Interviewer: The target is a DUF3077 domain-containing protein from Pseudomonas.

Target sequence: MHPKNSNNQPTAQDSLTTEQGFCETPIDNKGEYMLQVVAGIGSRDAIQQARTLASGLGQICQHMHDSLNYGEMVYCDGMATLKFVADSVSALLWSVQRGLPSEIESSGGDQ

Starting minibinder: MREFMKRMARAAAELAKDDGNSEAKEILKDMYDIINDDDDDDDDFEAFIEFLEALEKLLDILLKERKR

In silico complex, binder last:
Amino acid sequence: MHPKNSNNQPTAQDSLTTEQGFCETPIDNKGEYMLQVVAGIGSRDAIQQARTLASGLGQICQHMHDSLNYGEMVYCDGMATLKFVADSVSALLWSVQRGLPSEIESSGGDQ
Amino acid sequence: MREFMKRMARAAAELAKDDGNSEAKEILKDMYDIINDDDDDDDDFEAFIEFLEALEKLLDILLKERKR
């Protein structure tokens, strides 16, 4: 009987990420994903990254909002970048959420 | 913009529902109030920025709360 969490992985008491796609194909627009959050990352790291990206996204959105007020044009690539960041935050959070109910059922996932 | 907020809020709400933290619940309510303020304004950028600030605070709480 091993001791409670040998402290080898401090995130062992947290759920793990699950595969969660994001970054949809831009031309076909069929809901296919080109990127994904990989499974098996500690949920604290995913939540921390989502927090960091949310903070940065807000600053970028504020900058773009100010640029529109000055009559400046917004690049199409700039809008696509905002979408990418927002999708990344959403994917990180959903990857963690989907892992919560399975913490007891499939702590390994493999046979 | 509003679709992003809905997706993020749903995930955050599920993550925050394990203990009923009262501060987290207030922040979630603020986040949903921002989403549901469909009152014909054109300040979606401002709403999104406010939402992201609330989300950041909620995620800070979740990071602190996930140690038992």
């Amino acid at each position: 009987m091993h001791p409670k969490n040998s402290n080898n992985q401090p995130t062992a008491q947290d759920s793990l990420t699950t595969e969660q796609g994001f970054c949809e194909t831009p031309i076909d627009n069929k809901g296919e994903y080109m990127l994904q959050v990989v499974a098996g990352i500690g949920s604290r790291d995913a939540i921390q990254q989502a927090r960091t990206l949310a903070s940065g996204l807000g600053q970028i959105c504020q900058h773009m909002h100010d640029s529109l007020n000055y009559g400046e044009m917004v690049y199409c690539d700039g809008m696509a970048t905002l979408k990418f960041v927002a999708d990344s935050v959403s994917a990180l959070l959903w990857s963690v959420q989907r892992g919560l109910p399975s913490e007891i059922e499939s702590s390994g996932g493999d046979q | 913009m509003r679709e992003f907020m809905k997706r993020m809020a749903r995930a955050a709400a599920e993550l925050a529902k394990d203990d009923g933290n009262s501060e987290a619940k207030e922040i979630l309510k603020d986040m949903y109030d921002i989403i549901n303020d469909d009152d014909d304004d054109d300040d979606d950028f401002e709403a999104f920025i406010e939402f992201l600030e609330a989300l950041e605070k909620l995620l800070d709480i979740l990071l602190k709360e996930r140690k038992r």

All structures and binding effects here are computed predictions, not experimental measurements.

The first step changes the binder's E to K at position 23, E to L at 46 and K to D at 67. What happens?

Designer: The set is predicted to be neutral, so the starting design remains the incumbent. In helix 3, L46 rests against target H65 as the glutamate did, and D67 gives up a faint contact with target R44. Position 23, in helix 2, stays off the interface.

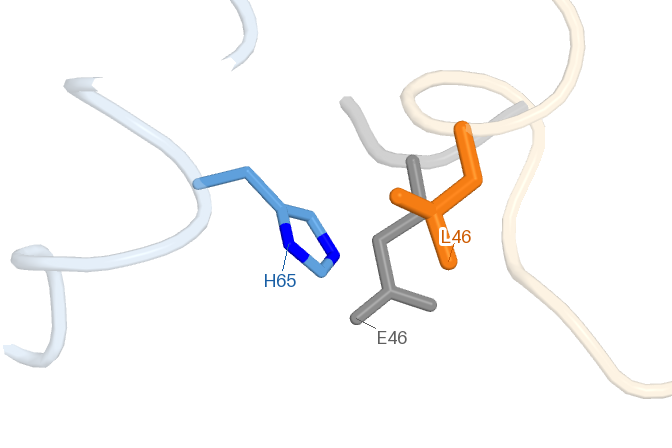
E to L at position 46 beside target H65, with the old side chain gray, the new one orange and the target blue. Throughout, dashed lines are the polar contacts of just the one model drawn; the discussion ignores those that don't recur across predictions.

Interviewer: What about F to M at position 4 and D to K at 40?

Designer: Computed binding goes up, and both swaps are kept. In helix 1, M4 covers target K83 and A86 as the ring did, while loop residue 40 makes no lasting contact. Methionine's flexibility or the binder's reduced negative charge could be responsible.

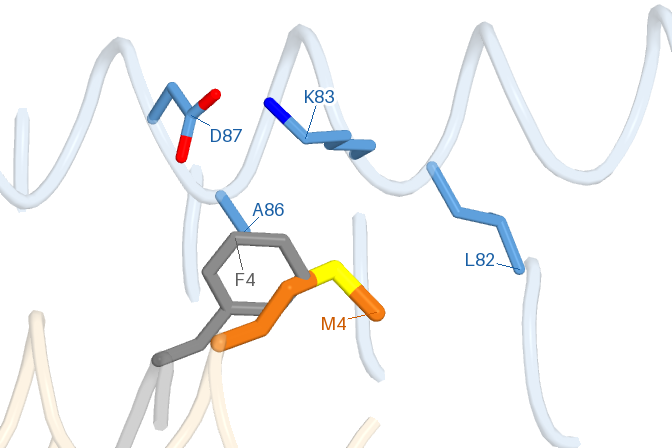
F to M at position 4, with target K83 and A86.

Interviewer: M to Y at position 8 and A to W at 12?

Designer: That pair is expected to hurt badly and is dropped. M8 lay against target A86 and V89, and A12 grazed target L93. Now the binder cannot be placed reliably, perhaps because this face of helix 1 lacks room for two large rings.

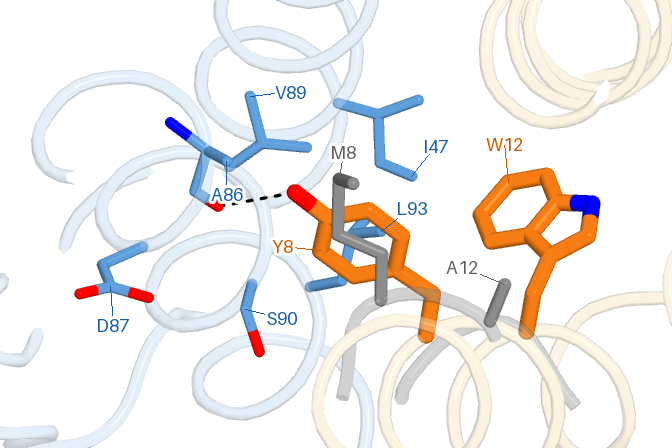
M to Y at position 8 and A to W at 12, with target A86, V89 and L93.

Interviewer: A to L at position 11, F to Y at 45 and E to Q at 46?

Designer: This is predicted to bind worse, so the incumbent stays. Y45 loses target C61 and M64, possibly because its hydroxyl suits that nonpolar patch poorly, and Q46 only skims the surface. L11 adds target S90, but nearby binder R7 loses its salt bridge to target D87.

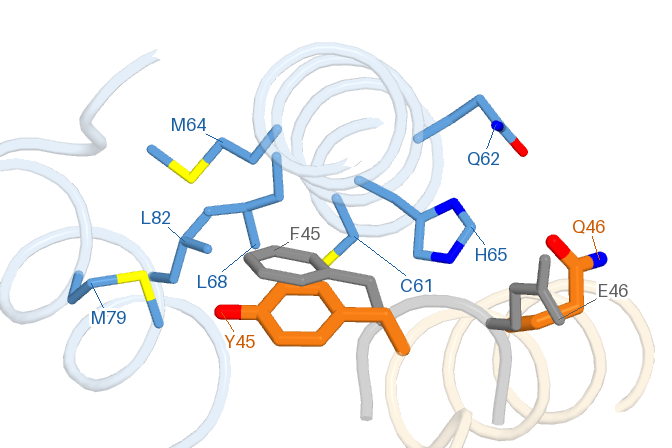
F to Y at position 45 and E to Q at 46, with target C61, M64 and H65.

Interviewer: A to M at position 12, E to D at 56 and L to E at 59?

Designer: Computed binding goes down sharply, with no dependable placement, and nothing is kept. L59 sat among target I47, A50, R51 and L93, where burying a carboxylate is probably costly. Enlarging residue 12, or shortening residue 56 beside target A54 and S55, may also contribute.

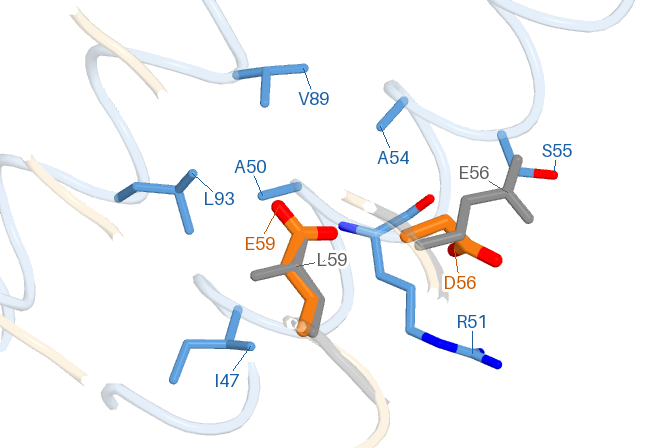
L to E at position 59 and E to D at 56, with target I47, A50, R51 and S55.

Interviewer: How about E to L at position 14, L to Y at 63 and E to W at 65?

Designer: They are predicted to be deleterious and are discarded. Y63 hydrogen-bonds to target R44 but leaves target I47, a natural partner for leucine. L14 retains target W94 and Q97, and W65 finds no stable partner. Elsewhere, binder D43 loses its hydrogen bond to target H65, so the cost may be spread out.

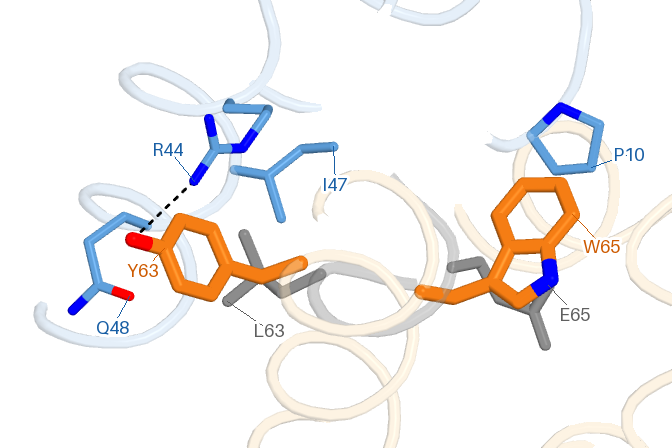
L to Y at position 63 and E to W at 65, with target R44, I47 and Q48.

Interviewer: M to Y at position 1, L to V at 52 and E to T at 56?

Designer: These are expected to hurt, and the incumbent stands. Y1 settles on target M79, but V52 keeps only target L57, losing A54 and G58, while T56 shifts from target A54 and S55 to R51. Valine and threonine are shorter and beta-branched, which may weaken both the packing and helix 3.

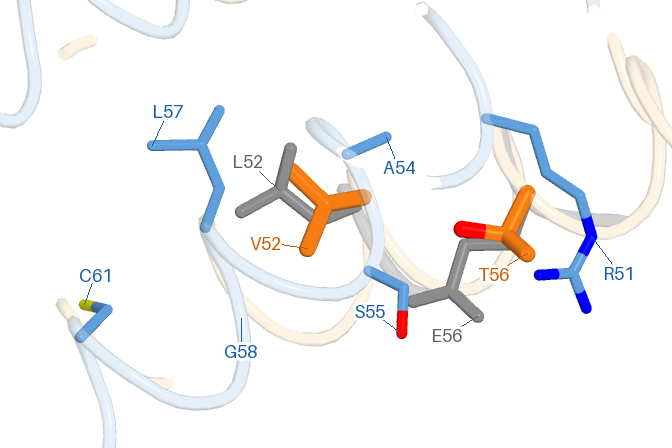
L to V at position 52 and E to T at 56, with target R51, A54 and L57.

Interviewer: L to I at position 63, K to E at 64 and R to M at 66?

Designer: Computed binding holds about level, so none is adopted. I63 preserves leucine's contacts with target R44, I47 and Q48. M66 trades a hydrogen bond to target S43 for packing against it, and position 64 stays unengaged.

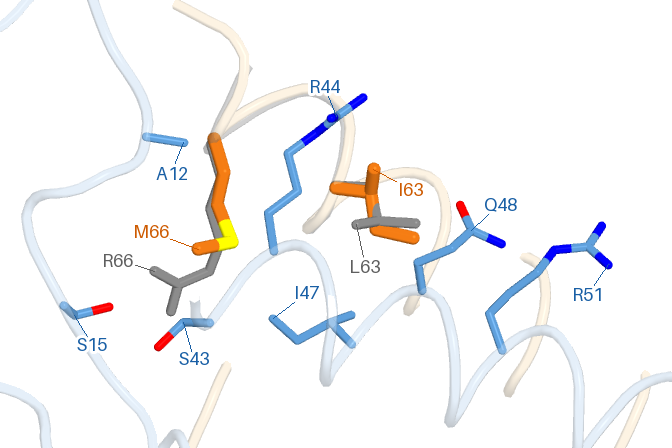
R to M at position 66 and L to I at 63, with target S43, R44 and I47.

Interviewer: And R to M at position 66 with E to R at 50 and R to Q at 68?

Designer: This version is predicted to bind better and becomes the incumbent. M66 spreads across target A12 and Q13 as well as S43, R44 and I47. Neither R50 nor Q68 holds onto the target, yet M66 was just part of a neutral set, so it cannot take sole credit.

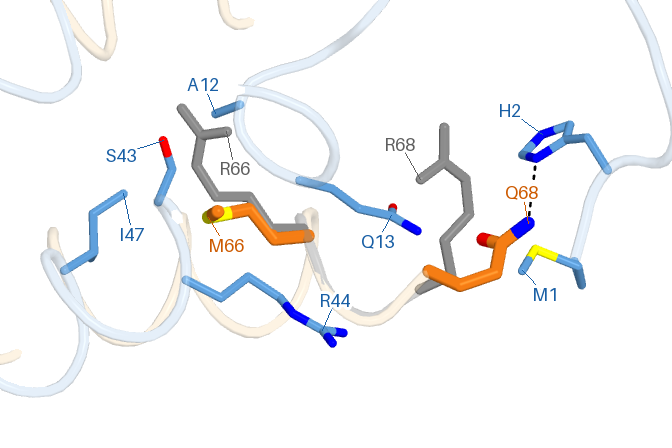
R to M at position 66 and R to Q at 68, with target A12, Q13 and I47.

Interviewer: E to N at position 14, L to N at 52 and L to H at 63?

Designer: The combination is predicted to be neutral and is set aside. N14 keeps target W94 and Q97, N52 loses target A54, and H63 leaves target I47 while gaining a backbone hydrogen bond with R44. New packing by binder M8 and A11 may offset the lost leucines.

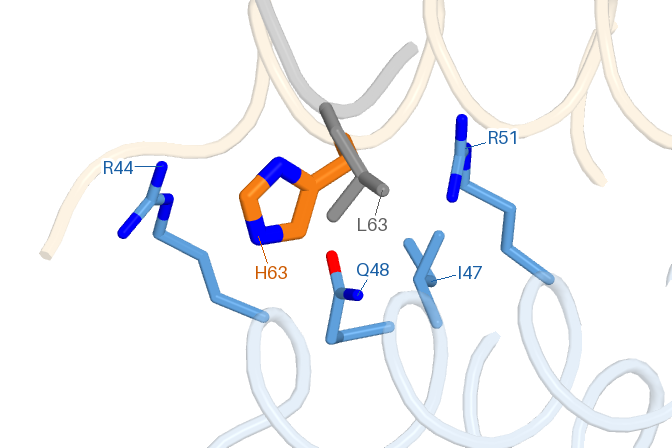
L to H at position 63, with target R44, I47 and Q48.

Interviewer: R to F at position 7, L to H at 15 and D to P at 43?

Designer: Computed binding goes down, leaving the incumbent in place. F7 reaches target S90 and W94 but cannot form arginine's salt bridge with target D87. Loop residue P43 loses the hydrogen bond to target H65. H15 hydrogen-bonds to the backbone of target L93 but packs less broadly than leucine. Any of these losses could matter.

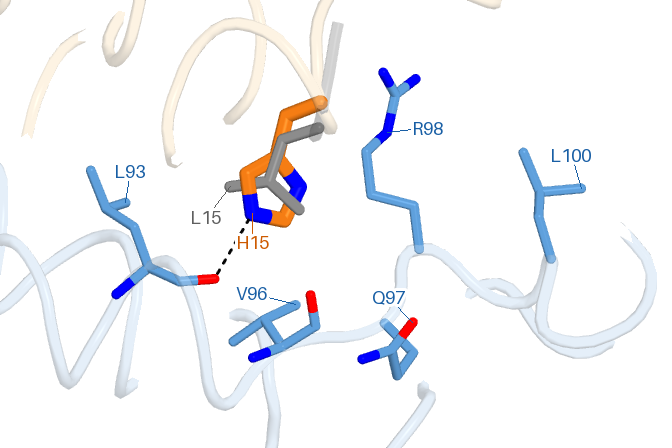
L to H at position 15, with target L93, V96 and Q97.

Interviewer: What of R to N at position 7, R to L at 10 and E to N at 46?

Designer: They are expected to make little difference and are not kept. The bridge to target D87 disappears again, and N46 only brushes target H65. However, N7 hydrogen-bonds to target W94 and L10 leans on that ring, which may compensate.

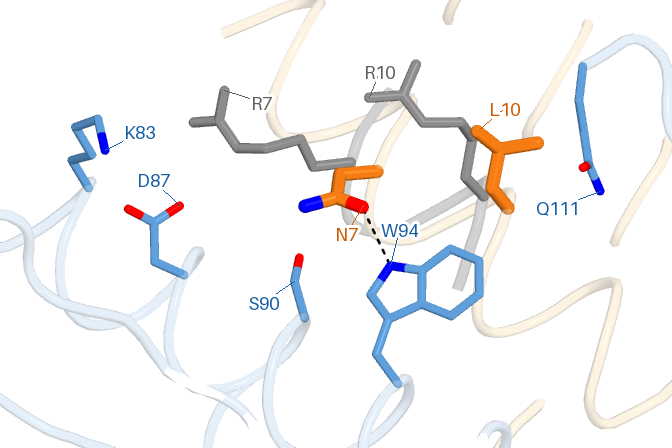
R to N at position 7 and R to L at 10, with target D87 and W94.

Interviewer: R to K at positions 7 and 10, with I to K at 49?

Designer: Predicted binding is about the same, so the incumbent remains. K7 preserves the positive charge and the bridge to target D87, and K10 lies more fully against target W94. K49 loses target C61 but keeps Q62.

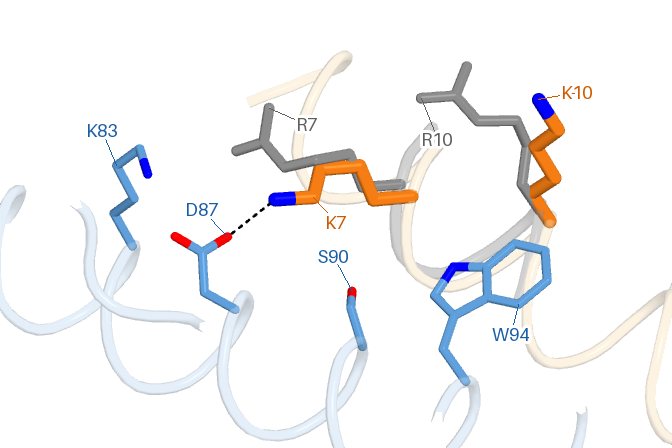
R to K at positions 7 and 10, with target D87 and W94.

Interviewer: E to L at position 46, L to Y at 52 and K to D at 67?

Designer: Together they are predicted to be beneficial, and all carry forward. D67 forms a salt bridge with target R44, where lysine offered a like charge. L46 stays on target H65, and Y52 exchanges target A54 for C61. L46 and D67 were in the neutral first step without that bridge, so their value may depend on context.

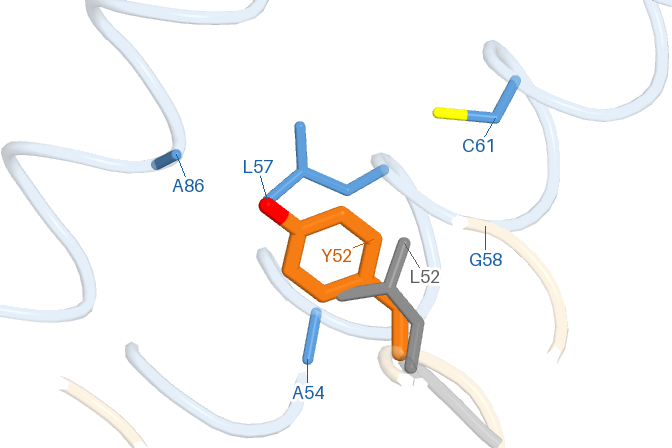
L to Y at position 52, with target A54, L57 and C61.

Interviewer: R to K at position 10, A to L at 11 and E to Y at 14?

Designer: This is predicted to bind far worse and is dropped. K10 slips off target W94, although L11 adds target Q97 and Y14 hydrogen-bonds to target E103. Binder M8 also loses target A86. Both sets containing L11 fare poorly, hinting that bulk there displaces helix 1, but the contacts don't explain so large a fall.

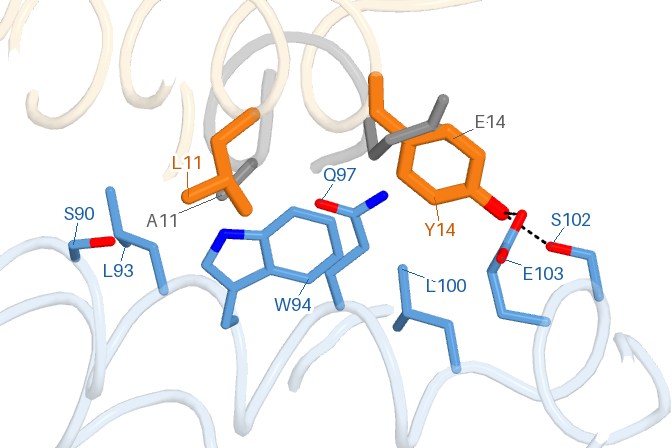
A to L at position 11 and E to Y at 14, with target W94, Q97 and E103.

Interviewer: R to K at position 10, I to K at 49 and Y to L at 52?

Designer: Computed binding goes up, giving a new incumbent. L52 leaves target C61 and regains A54 and G58, while K49 moves from target C61 to G58, keeping Q62. K10 stays on target W94, and binder R7 recovers the bridge to target D87 that the previous incumbent lacked. These lysines were in a neutral set earlier, so the gain may lie in the combination.

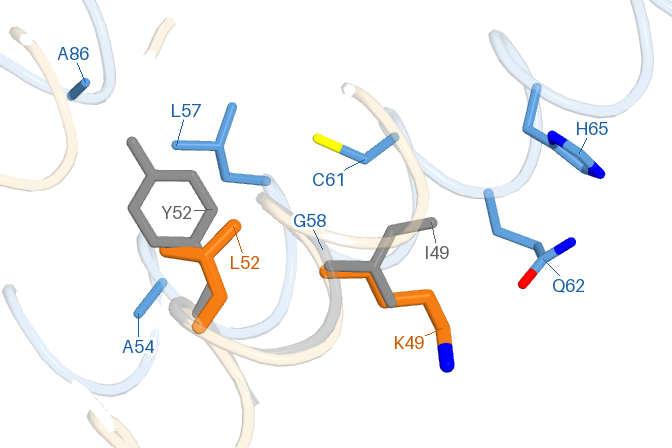
Y to L at position 52 and I to K at 49, with target A54, L57, G58 and Q62.

Interviewer: Which design is best overall?

Designer: This incumbent, which is predicted to bind far better than the start, with a confidently modelled interface. It carries M4, K10, K40, L46, K49, R50, M66, D67 and Q68.

Final sequence: MREMMKRMAKAAAELAKDDGNSEAKEILKDMYDIINDDDKDDDDFLAFKRFLEALEKLLDILLKEMDQ

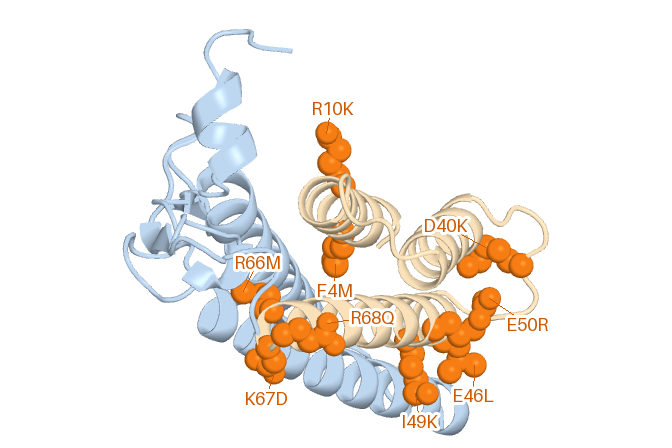
The final complex, with the target pale blue, the binder pale orange and side chains that differ from the start as orange spheres.

Interviewer: What does this target want from a binder?

Designer: The predictions favor two helices with largely nonpolar contact faces. On helix 1, that means flexible M4 and M8 around target A86, small A11 and A12 near target L93, and L15 on target V96. On helix 3, it means aromatic F45 and F48 around target C61, L52 on target L57, and L59, L63 and M66 around target I47. Positions 52 and 63 tolerate some alternatives, depending on the accompanying swaps.

Around that core, the models favor complementary polar partners: binder E56 and D60 with target R51, binder D67 with target R44, binder D43 with target H65, and binder R7 with target D87, though that bridge is dispensable.

They argue against bulky replacements at 8, 11 and 12, a charge at 59, tyrosine at 45, and short beta-branched residues at 52 and 56. Each warning is an inference, since every swap comes in a group.